# Tuning a minibinder against a bacterial DUF3108 domain-containing protein

Target sequence: MKYCWTITMVLTLASTLVWAQAKDFGDEPLYDFVCGYYQVIGRLPDSDQLYSGKVEFKLSGNQLEVVRLIGKHRVKGIGRIETATPDKIKVLRVHFRSKDKDYEATYLIGSDLDNHGRLTGYVYLKGGGTKAPGLEALFIEQKGVEGIPRR

Starting binder, 93 residues: MSEEEFERFARLMREFLDSSEKYEEELGVDVSEIKRIFEENPELIVEAFLREGWSSENIIDITEYAKNSGEEFAQLFLLVLADVLEKYREERR

The predicted pose of the binder on its target:
């Protein structure tokens, strides 16, 4: 017997994934996939200023609570899974305000070989006018033992 | 970092630095100097990232990602690497 039914039984225990396949998904599996703690590297829009730090995504209702810790600066934001193009590419869109500027980041949702989250994308100032977008890459923290850590 | 992890890091970092020479002029990064530091003491690079709060696993992962990524993210990592090394060496003098 192939893994087809075993995967279906596992996905039946998490039936939202099977449901998403059958009906052009709700975004619950993507929200579950992106949640966690990440290390981030980045460059600000229209700037040579580099940064690194941590970002956390936590599901809260129908969106993500976002916490960014860059150096000593803790910033809160919100995130949603959105469809970015006619090709039905799902992206993570994040809005946050830092140092009196409003930012919008758009991440492609990817994974490493072990299906752990990896997000890469571009950062813009809200309201337009960004000429060179910022860049970010986020790598999920994999610390903790399976079955114990929640993030 | 385990011995196996360090050997993997060193191979990936060497490959990344070799492929990054083409970015030196555009970014203003002295890749030859970074390669010299790497060949003399690759542990220094690991220590520099650990001081910035990176886990051993993610030091390896970002190096592998940057080696296999497109130009924009490879350049981003090279700039971060240069910055991390500059900060670490200034603190040690």
């Amino acid at each position: 017997m192939k893994y087809c039914w075993t995967i279906t039984m596992v996905l039946t225990l998490a039936s939202t994934l099977v449901w998403a396949q059958a009906k052009d998904f709700g975004d619950e599996p993507l929200y579950d996939f992106v949640c966690g703690y990440y290390q981030v590297i980045g460059r600000l829009p229209d700037s040579d200023q580099l940064y690194s730090g941590k970002v956390e995504f936590k599901l809260s209702g129908n969106q993500l609570e976002v916490v960014r810790l860059i150096g000593k600066h803790r910033v809160k934001g919100i995130g949603r899974i959105e469809t970015a193009t006619p090709d039905k590419i799902k992206v993570l869109r994040v809005h946050f305000r830092s140092k009196d500027k409003d930012y919008e980041a758009t991440y492609l949702i990817g994974s490493d070989l072990d299906n752990h989250g990896r997000l890469t994308g571009y950062v813009y100032l809200k309201g337009g006018g960004t000429k060179a977008p910022g860049l970010e890459a986020l790598f999920i923290e994999q610390k903790g033992v399976e079955g114990i850590p929640r993030r | 970092m385990s011995e196996e992890e360090f050997e993997r890091f060193a191979r990936l970092m060497r490959e990344f630095l070799d492929s990054s020479e083409k970015y030196e002029e555009e970014l203003g990064v002295d890749v030859s100097e970074i390669k010299r530091i790497f060949e003399e003491n690759p542990e220094l690079i690991v220590e520099a990232f650990l001081r910035e709060g990176w886990s051993s696993e993610n030091i390896i992962d970002i190096t592998e990602y940057a080696k296999n990524s497109g130009e924009e993210f490879a350049q981003l990592f090279l700039l971060v690497l240069a910055d991390v090394l500059e900060k670490y060496r200034e603190e040690r003098r």

The site lies mostly on the target's strands, where hydrophobic I41, L50, L135, A137 and F139 mix with polar Q39, S52 and T120. Target loops contribute L113, D114, E141 and Q142. The binder meets this surface with helices 4 and 5 and the loop before helix 4.

All structures and binding changes here are computed predictions, not laboratory observations. Each mutant makes its swaps on the running best binder, initially the starting design.

## W to Y at position 54, F to L at 73, L to V at 79, V to I at 80

The binder's loop residue W54 rests on target Q39 and I41. On helix 5, F73 covers target T120, L135 and A137, L79 meets target L50, and V80 meets target I41.

Computed binding goes down sharply. The binder cannot be placed reliably, so the contacts offer no explanation.

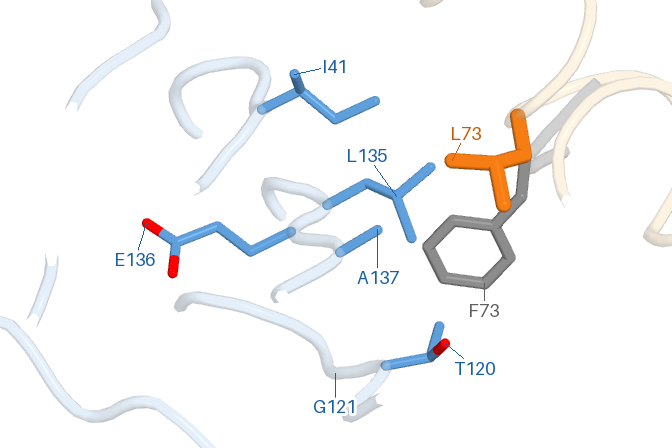
F to L at position 73, old side chain gray and new orange, with target residues including T120, L135 and A137 in blue. These views use one predicted model apiece and draw its polar contacts as dashes; the text follows the consensus of the predictions, so the two can differ.

## L to I at position 76, V to I at 80

Both helix 5 residues lean on target I41, and L76 also covers target G42.

The pair is predicted to weaken binding. I80 keeps its partner, but I76 moves to target L50 and L135, and binder E72 trades its hydrogen bond with target Y122 for a salt bridge with target R43. Isoleucine, branched near the backbone, may fit less well over the glycine.

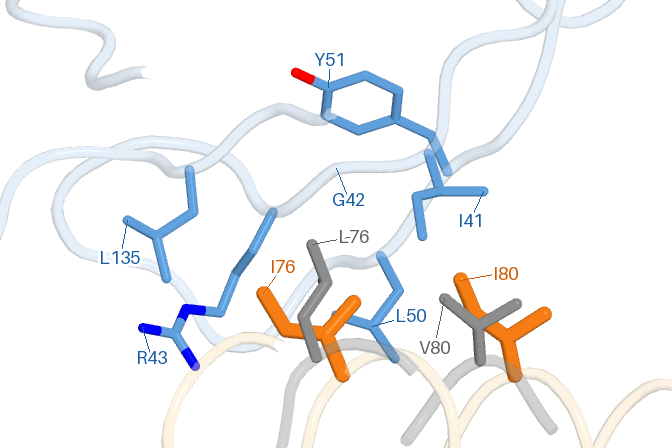
Isoleucine swaps at positions 76 and 80, with target I41, G42, L50 and L135.

## G to N at position 53, N to D at 58, I to T at 62, E to P at 72

Binder G53 hydrogen-bonds through its backbone to target Q39 and K54. On helix 4, N58 and I62 touch target F139, with I62 also reaching target I41. Binder E72 bonds to target Y122.

This mutant comes out far behind in the prediction, with no dependable placement. Lost hydrophobic surface or proline in a helix could contribute, but neither is isolated.

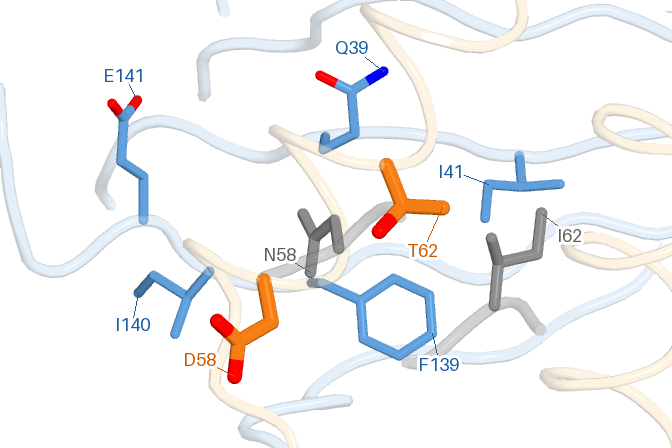
N to D at position 58 and I to T at 62, with target I41 and F139.

## E to K at position 64, V to F at 80

E64, on helix 4, has no lasting target contact, while V80 touches target I41.

The modelled interface improves, making this the running best. F80 spans target I41 and S52, K64 grazes target L113, and binder E57 gains a hydrogen bond to target H116. The ring may fill space that valine leaves open, though either swap could be responsible.

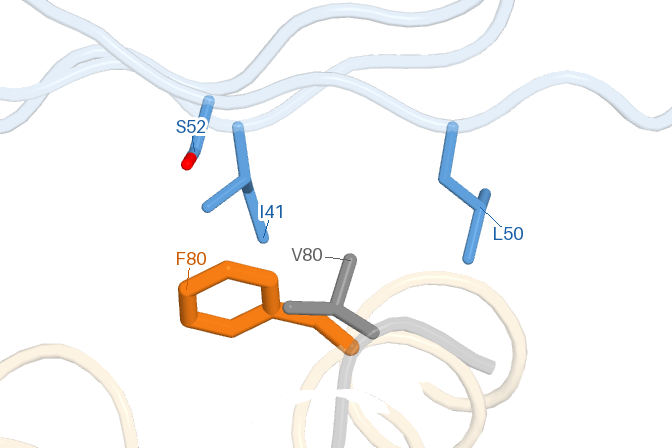
V to F at position 80, with target I41, L50 and S52.

## G to S at position 53, F to K at 73

Binder G53 makes a backbone hydrogen bond to target Q39, and F73 lies across target T120, G121, L135 and A137.

The swaps are predicted to be very damaging. S53 keeps the backbone bond, but K73 only brushes target T120 and the binder shifts. A charge probably suits this largely nonpolar patch poorly.

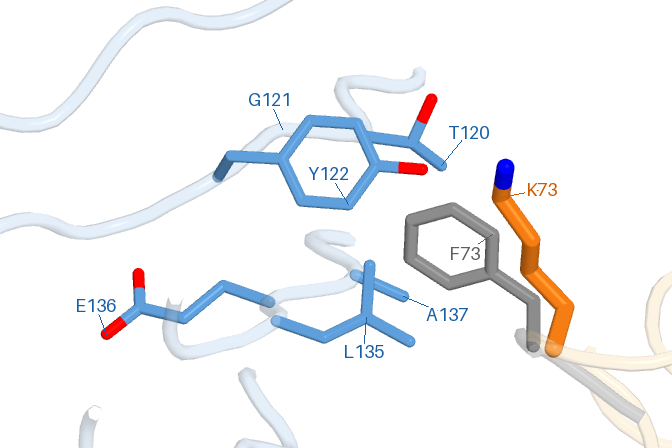
F to K at position 73, with target T120, G121, L135 and A137.

## W to F at position 54

In the running best, this loop tryptophan contacts target Q39, I41 and F139.

Computed binding goes up, and the swap is kept. F54 holds target Q39 and I41, while binder N58 and D61 gain hydrogen bonds to target E141 and Q142, respectively. The smaller ring may let helix 4 settle better, although E57 loses its bond to target H116.

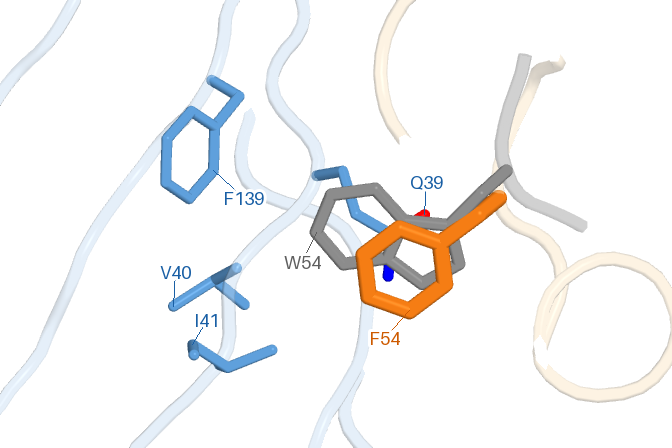
W to F at position 54, with target Q39, I41 and F139.

## F to W at position 54, I to V at 62

Binder F54 sits against target Q39 and I41, and I62 bridges target I41 and F139.

The modelled interface deteriorates. W54 regains target F139, but the shorter V62 misses target I41. Undoing the previous swap probably explains at least part of the loss.

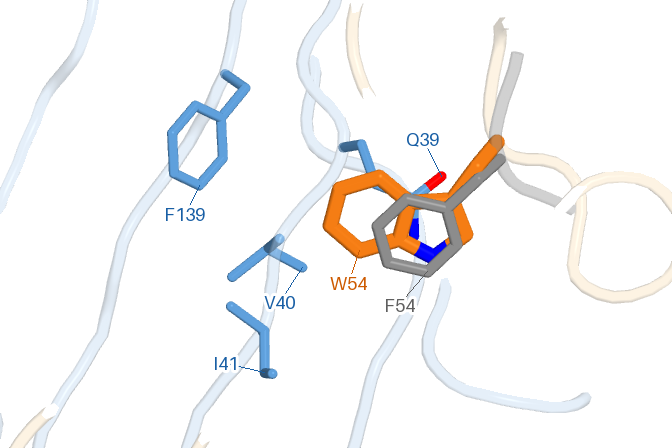
F to W at position 54, with target Q39, I41 and F139.

## F to Y at position 80

This swap adds a hydroxyl to the ring lying on target I41 and S52.

It is predicted to strengthen binding and joins the running best. Y80 preserves the packing and hydrogen-bonds to target S52. Pairing with this polar neighbour likely accounts for the gain.

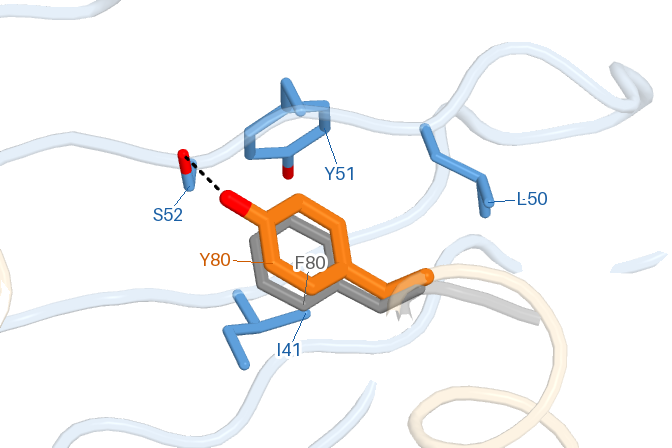
F to Y at position 80, with target I41 and S52.

## F to H at position 54, D to P at 83

Binder F54 now touches target Q39, I41 and S52, while D83, on helix 5, skims target L50.

Computed binding goes down steeply. H54 hydrogen-bonds to target Q39 and still meets I41, whereas P83 has no stable partner. Proline may distort the helix, and histidine offers a less hydrophobic ring, but their effects cannot be separated.

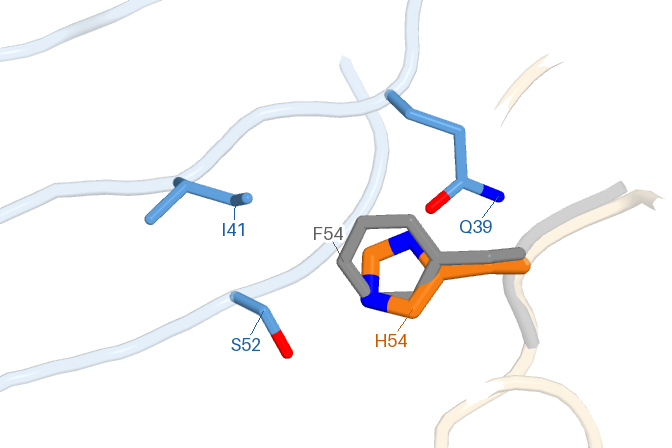
F to H at position 54, with target Q39, I41 and S52.

## F to E at position 73

Here the binder's ring rests on target T120, E136 and A137.

Glutamate comes out behind in the prediction. It retains only target T120, suggesting that a carboxylate cannot replace the ring's broad nonpolar face.

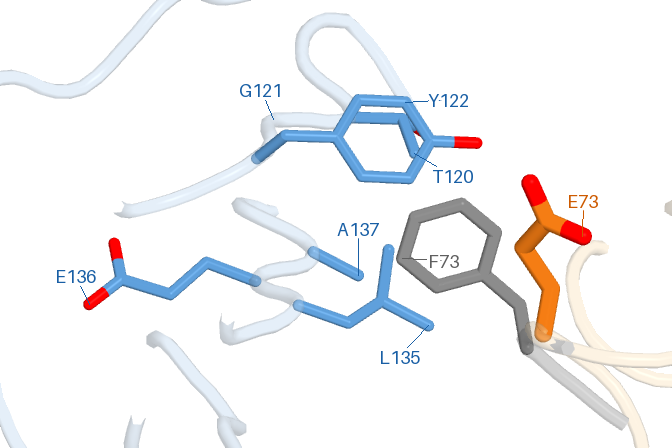
F to E at position 73, with target T120, E136 and A137.

## Y to L at position 65, E to A at 72, L to F at 76, Y to F at 80

Y65, on helix 4, covers target R118, T120 and F139. Binder E72 and Y80 hydrogen-bond to target Y122 and S52, respectively, and L76 sits over target I41 and G42.

The modelled interface deteriorates greatly. L65 keeps the same partners and F76 reaches additional ones, but A72 and F80 cannot make the old hydrogen bonds. Those losses, or crowding at position 76, may outweigh the added contact.

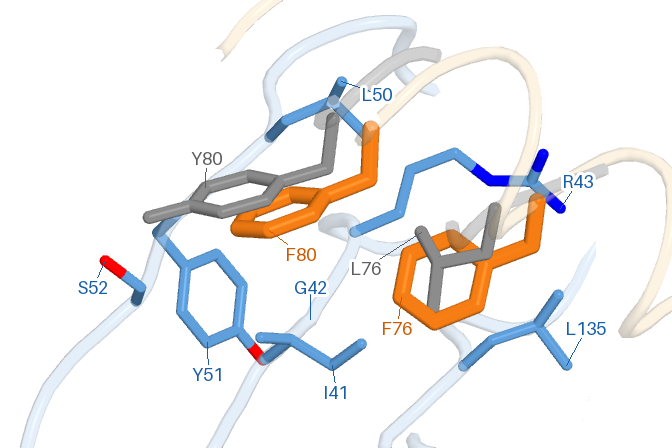
L to F at position 76 and Y to F at 80, with target I41, G42, L50 and S52.

## Y to W at position 65

A larger ring replaces the tyrosine lying across target R118, T120 and F139.

The swap is predicted to be tolerated, with binding about level, and is not carried forward. W65 adds target A137 while binder F73 loses it, so the changes may cancel.

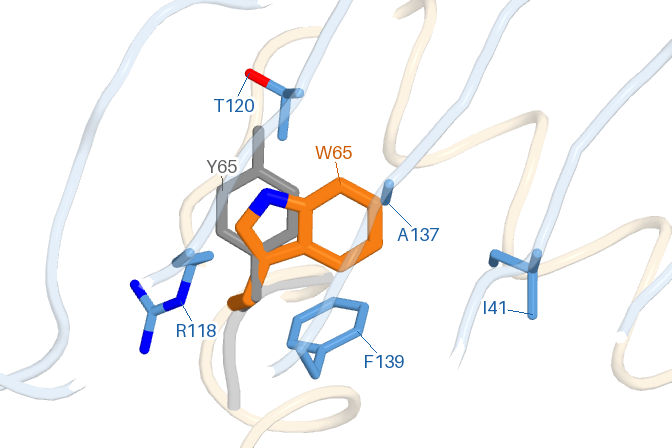
Y to W at position 65, with target R118, T120, A137 and F139.

## E to Y at position 57, D to S at 61, Y to W at 65, Y to F at 80

On helix 4, E57 touches target Q142, D61 sits near the likewise negative target D112, and Y65 covers target R118, T120 and F139. Binder Y80 bonds to target S52.

This mutant comes out ahead in the prediction and becomes the running best. The binder shifts, with Y57 hydrogen-bonding to target D112 and D114, S61 meeting target L113, and W65 reaching target A137. Binder E52 takes over the bond to target S52.

Replacing acids with hydroxyl groups beside an acidic stretch is a plausible cause, since tryptophan at 65 is neutral alone and tyrosine earlier outranks phenylalanine at 80. Still, no individual swap can take the credit.

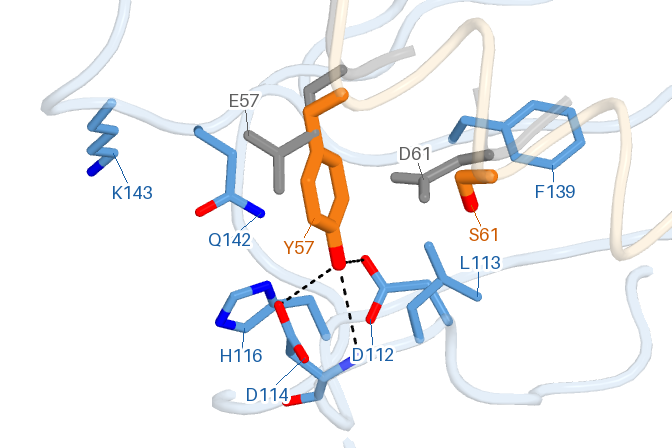
E to Y at position 57 and D to S at 61, with target D112, L113, D114 and Q142.

## F to I at position 73

Binder F73 now lies over target T120, G121 and L135.

Isoleucine is predicted to weaken binding. It misses target G121, and binder Y57 loses its bond to target D114. Hydrophobicity alone seems insufficient here, and a flat ring may fit the strand surface better.

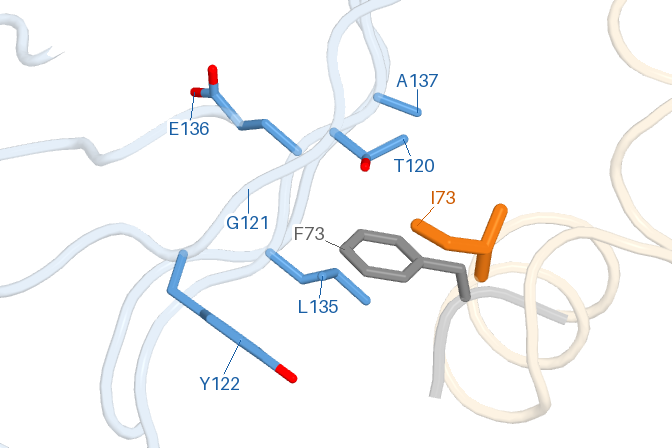
F to I at position 73, with target T120, G121 and L135.

## R to F at position 8, N to K at 58, W to Y at 65, L to Y at 76

R8, on helix 1, touches target L113, and N58 hydrogen-bonds to the target backbone at F139 and I140. Binder W65 covers target R118, T120, A137 and F139, while L76 meets target I41, G42 and L135.

Computed binding goes far down, and the binder's position becomes uncertain. Lost backbone bonds or an oversized residue at 76 are possible causes, but there are no reliable contacts to check.

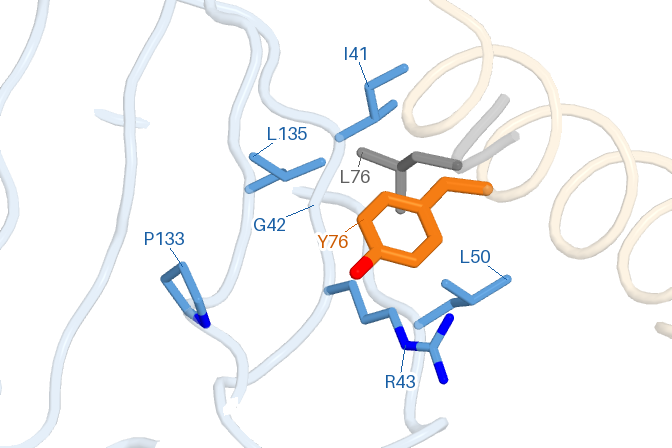
L to Y at position 76, with target I41, G42 and L135.

## E to Y at position 52, L to T at 76

Binder E52, on helix 3, hydrogen-bonds to target S52, and L76 nestles among target I41, G42 and L135.

Together the swaps are predicted to be severely damaging. Y52 finds no consistent partner, and T76 only grazes target R43, L50 and L135. The binder shifts, and Y57 loses bonds to target D112 and D114. Threonine is probably too short and polar, though the swap at 52 may also matter.

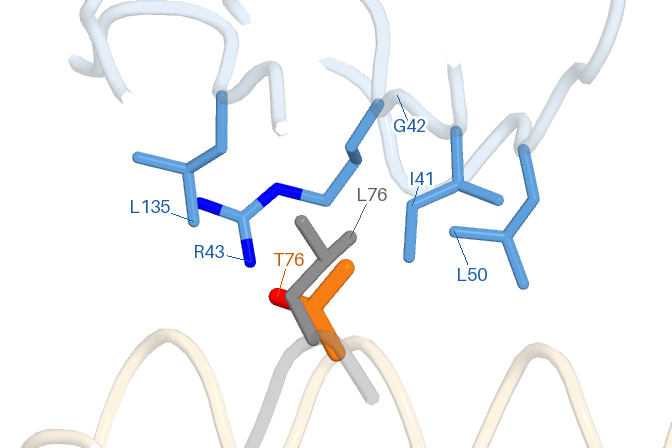
L to T at position 76, with target I41, G42, L50 and L135.

## S to D at position 55

This binder loop serine makes only glancing contact with target E141.

Computed binding is essentially unchanged, so serine stays. D55 hydrogen-bonds to the backbone of target Q142, a gain perhaps offset by placing an acid near target E141.

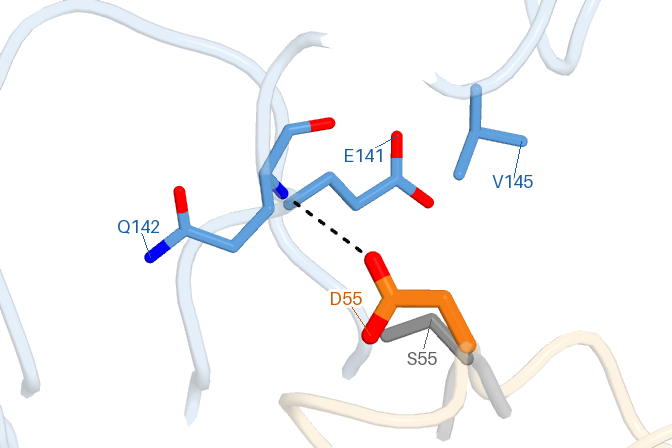
S to D at position 55, with target E141 and Q142.

## W to V at position 65

The binder's tryptophan stretches across target R118, T120, A137 and F139.

With valine, the modelled interface deteriorates. V65 reaches only target F139, and binder Y57 loses bonds to target D112 and D114. Valine appears too small for a surface that either tyrosine or tryptophan can cover.

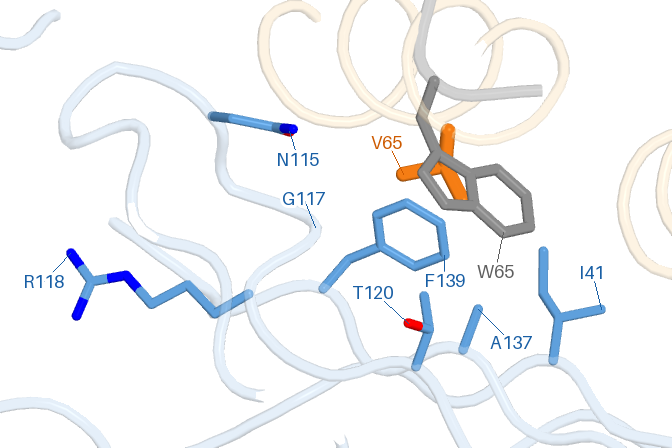
W to V at position 65, with target R118, T120, A137 and F139.

## The final design and what this target wants

The overall best comes out far ahead of the start in the prediction. It carries W to F at position 54, E to Y at 57, D to S at 61, E to K at 64, Y to W at 65 and V to F at 80.

Final binder: MSEEEFERFARLMREFLDSSEKYEEELGVDVSEIKRIFEENPELIVEAFLREGFSSYNIISITKWAKNSGEEFAQLFLLFLADVLEKYREERR

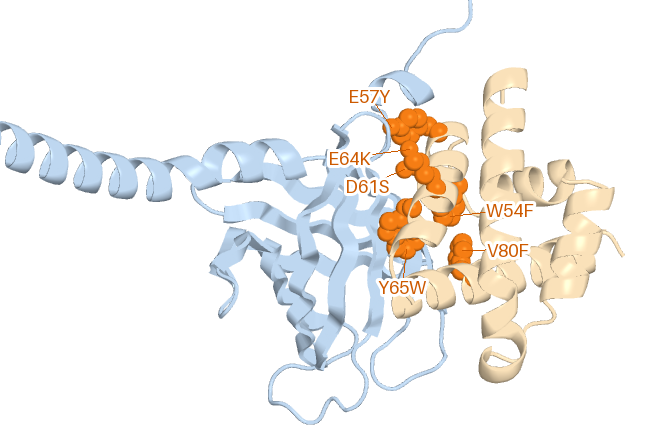
The final complex, target pale blue and binder pale orange, with side chains that differ from the start as orange spheres.

The predictions favor well-fitted hydrophobic side chains over the target's strands. Binder position 73 prefers phenylalanine, 54 prefers phenylalanine to tryptophan, and 65 accepts tyrosine or tryptophan. At 80 they favor a ring over target I41, with tyrosine ahead of phenylalanine in the direct comparison. Binder I62 and L76 look worth keeping, though they change only alongside other swaps.

Around that core, the favored design has neutral, hydroxyl-bearing residues at 57 and 61, facing the target's acidic stretch from D112 to D114. It also makes hydrogen bonds through binder E52, G53, N58 and E72. The predictions disfavor a charge or isoleucine at 73 and valine at 65 and, less certainly, prolines in helix 5.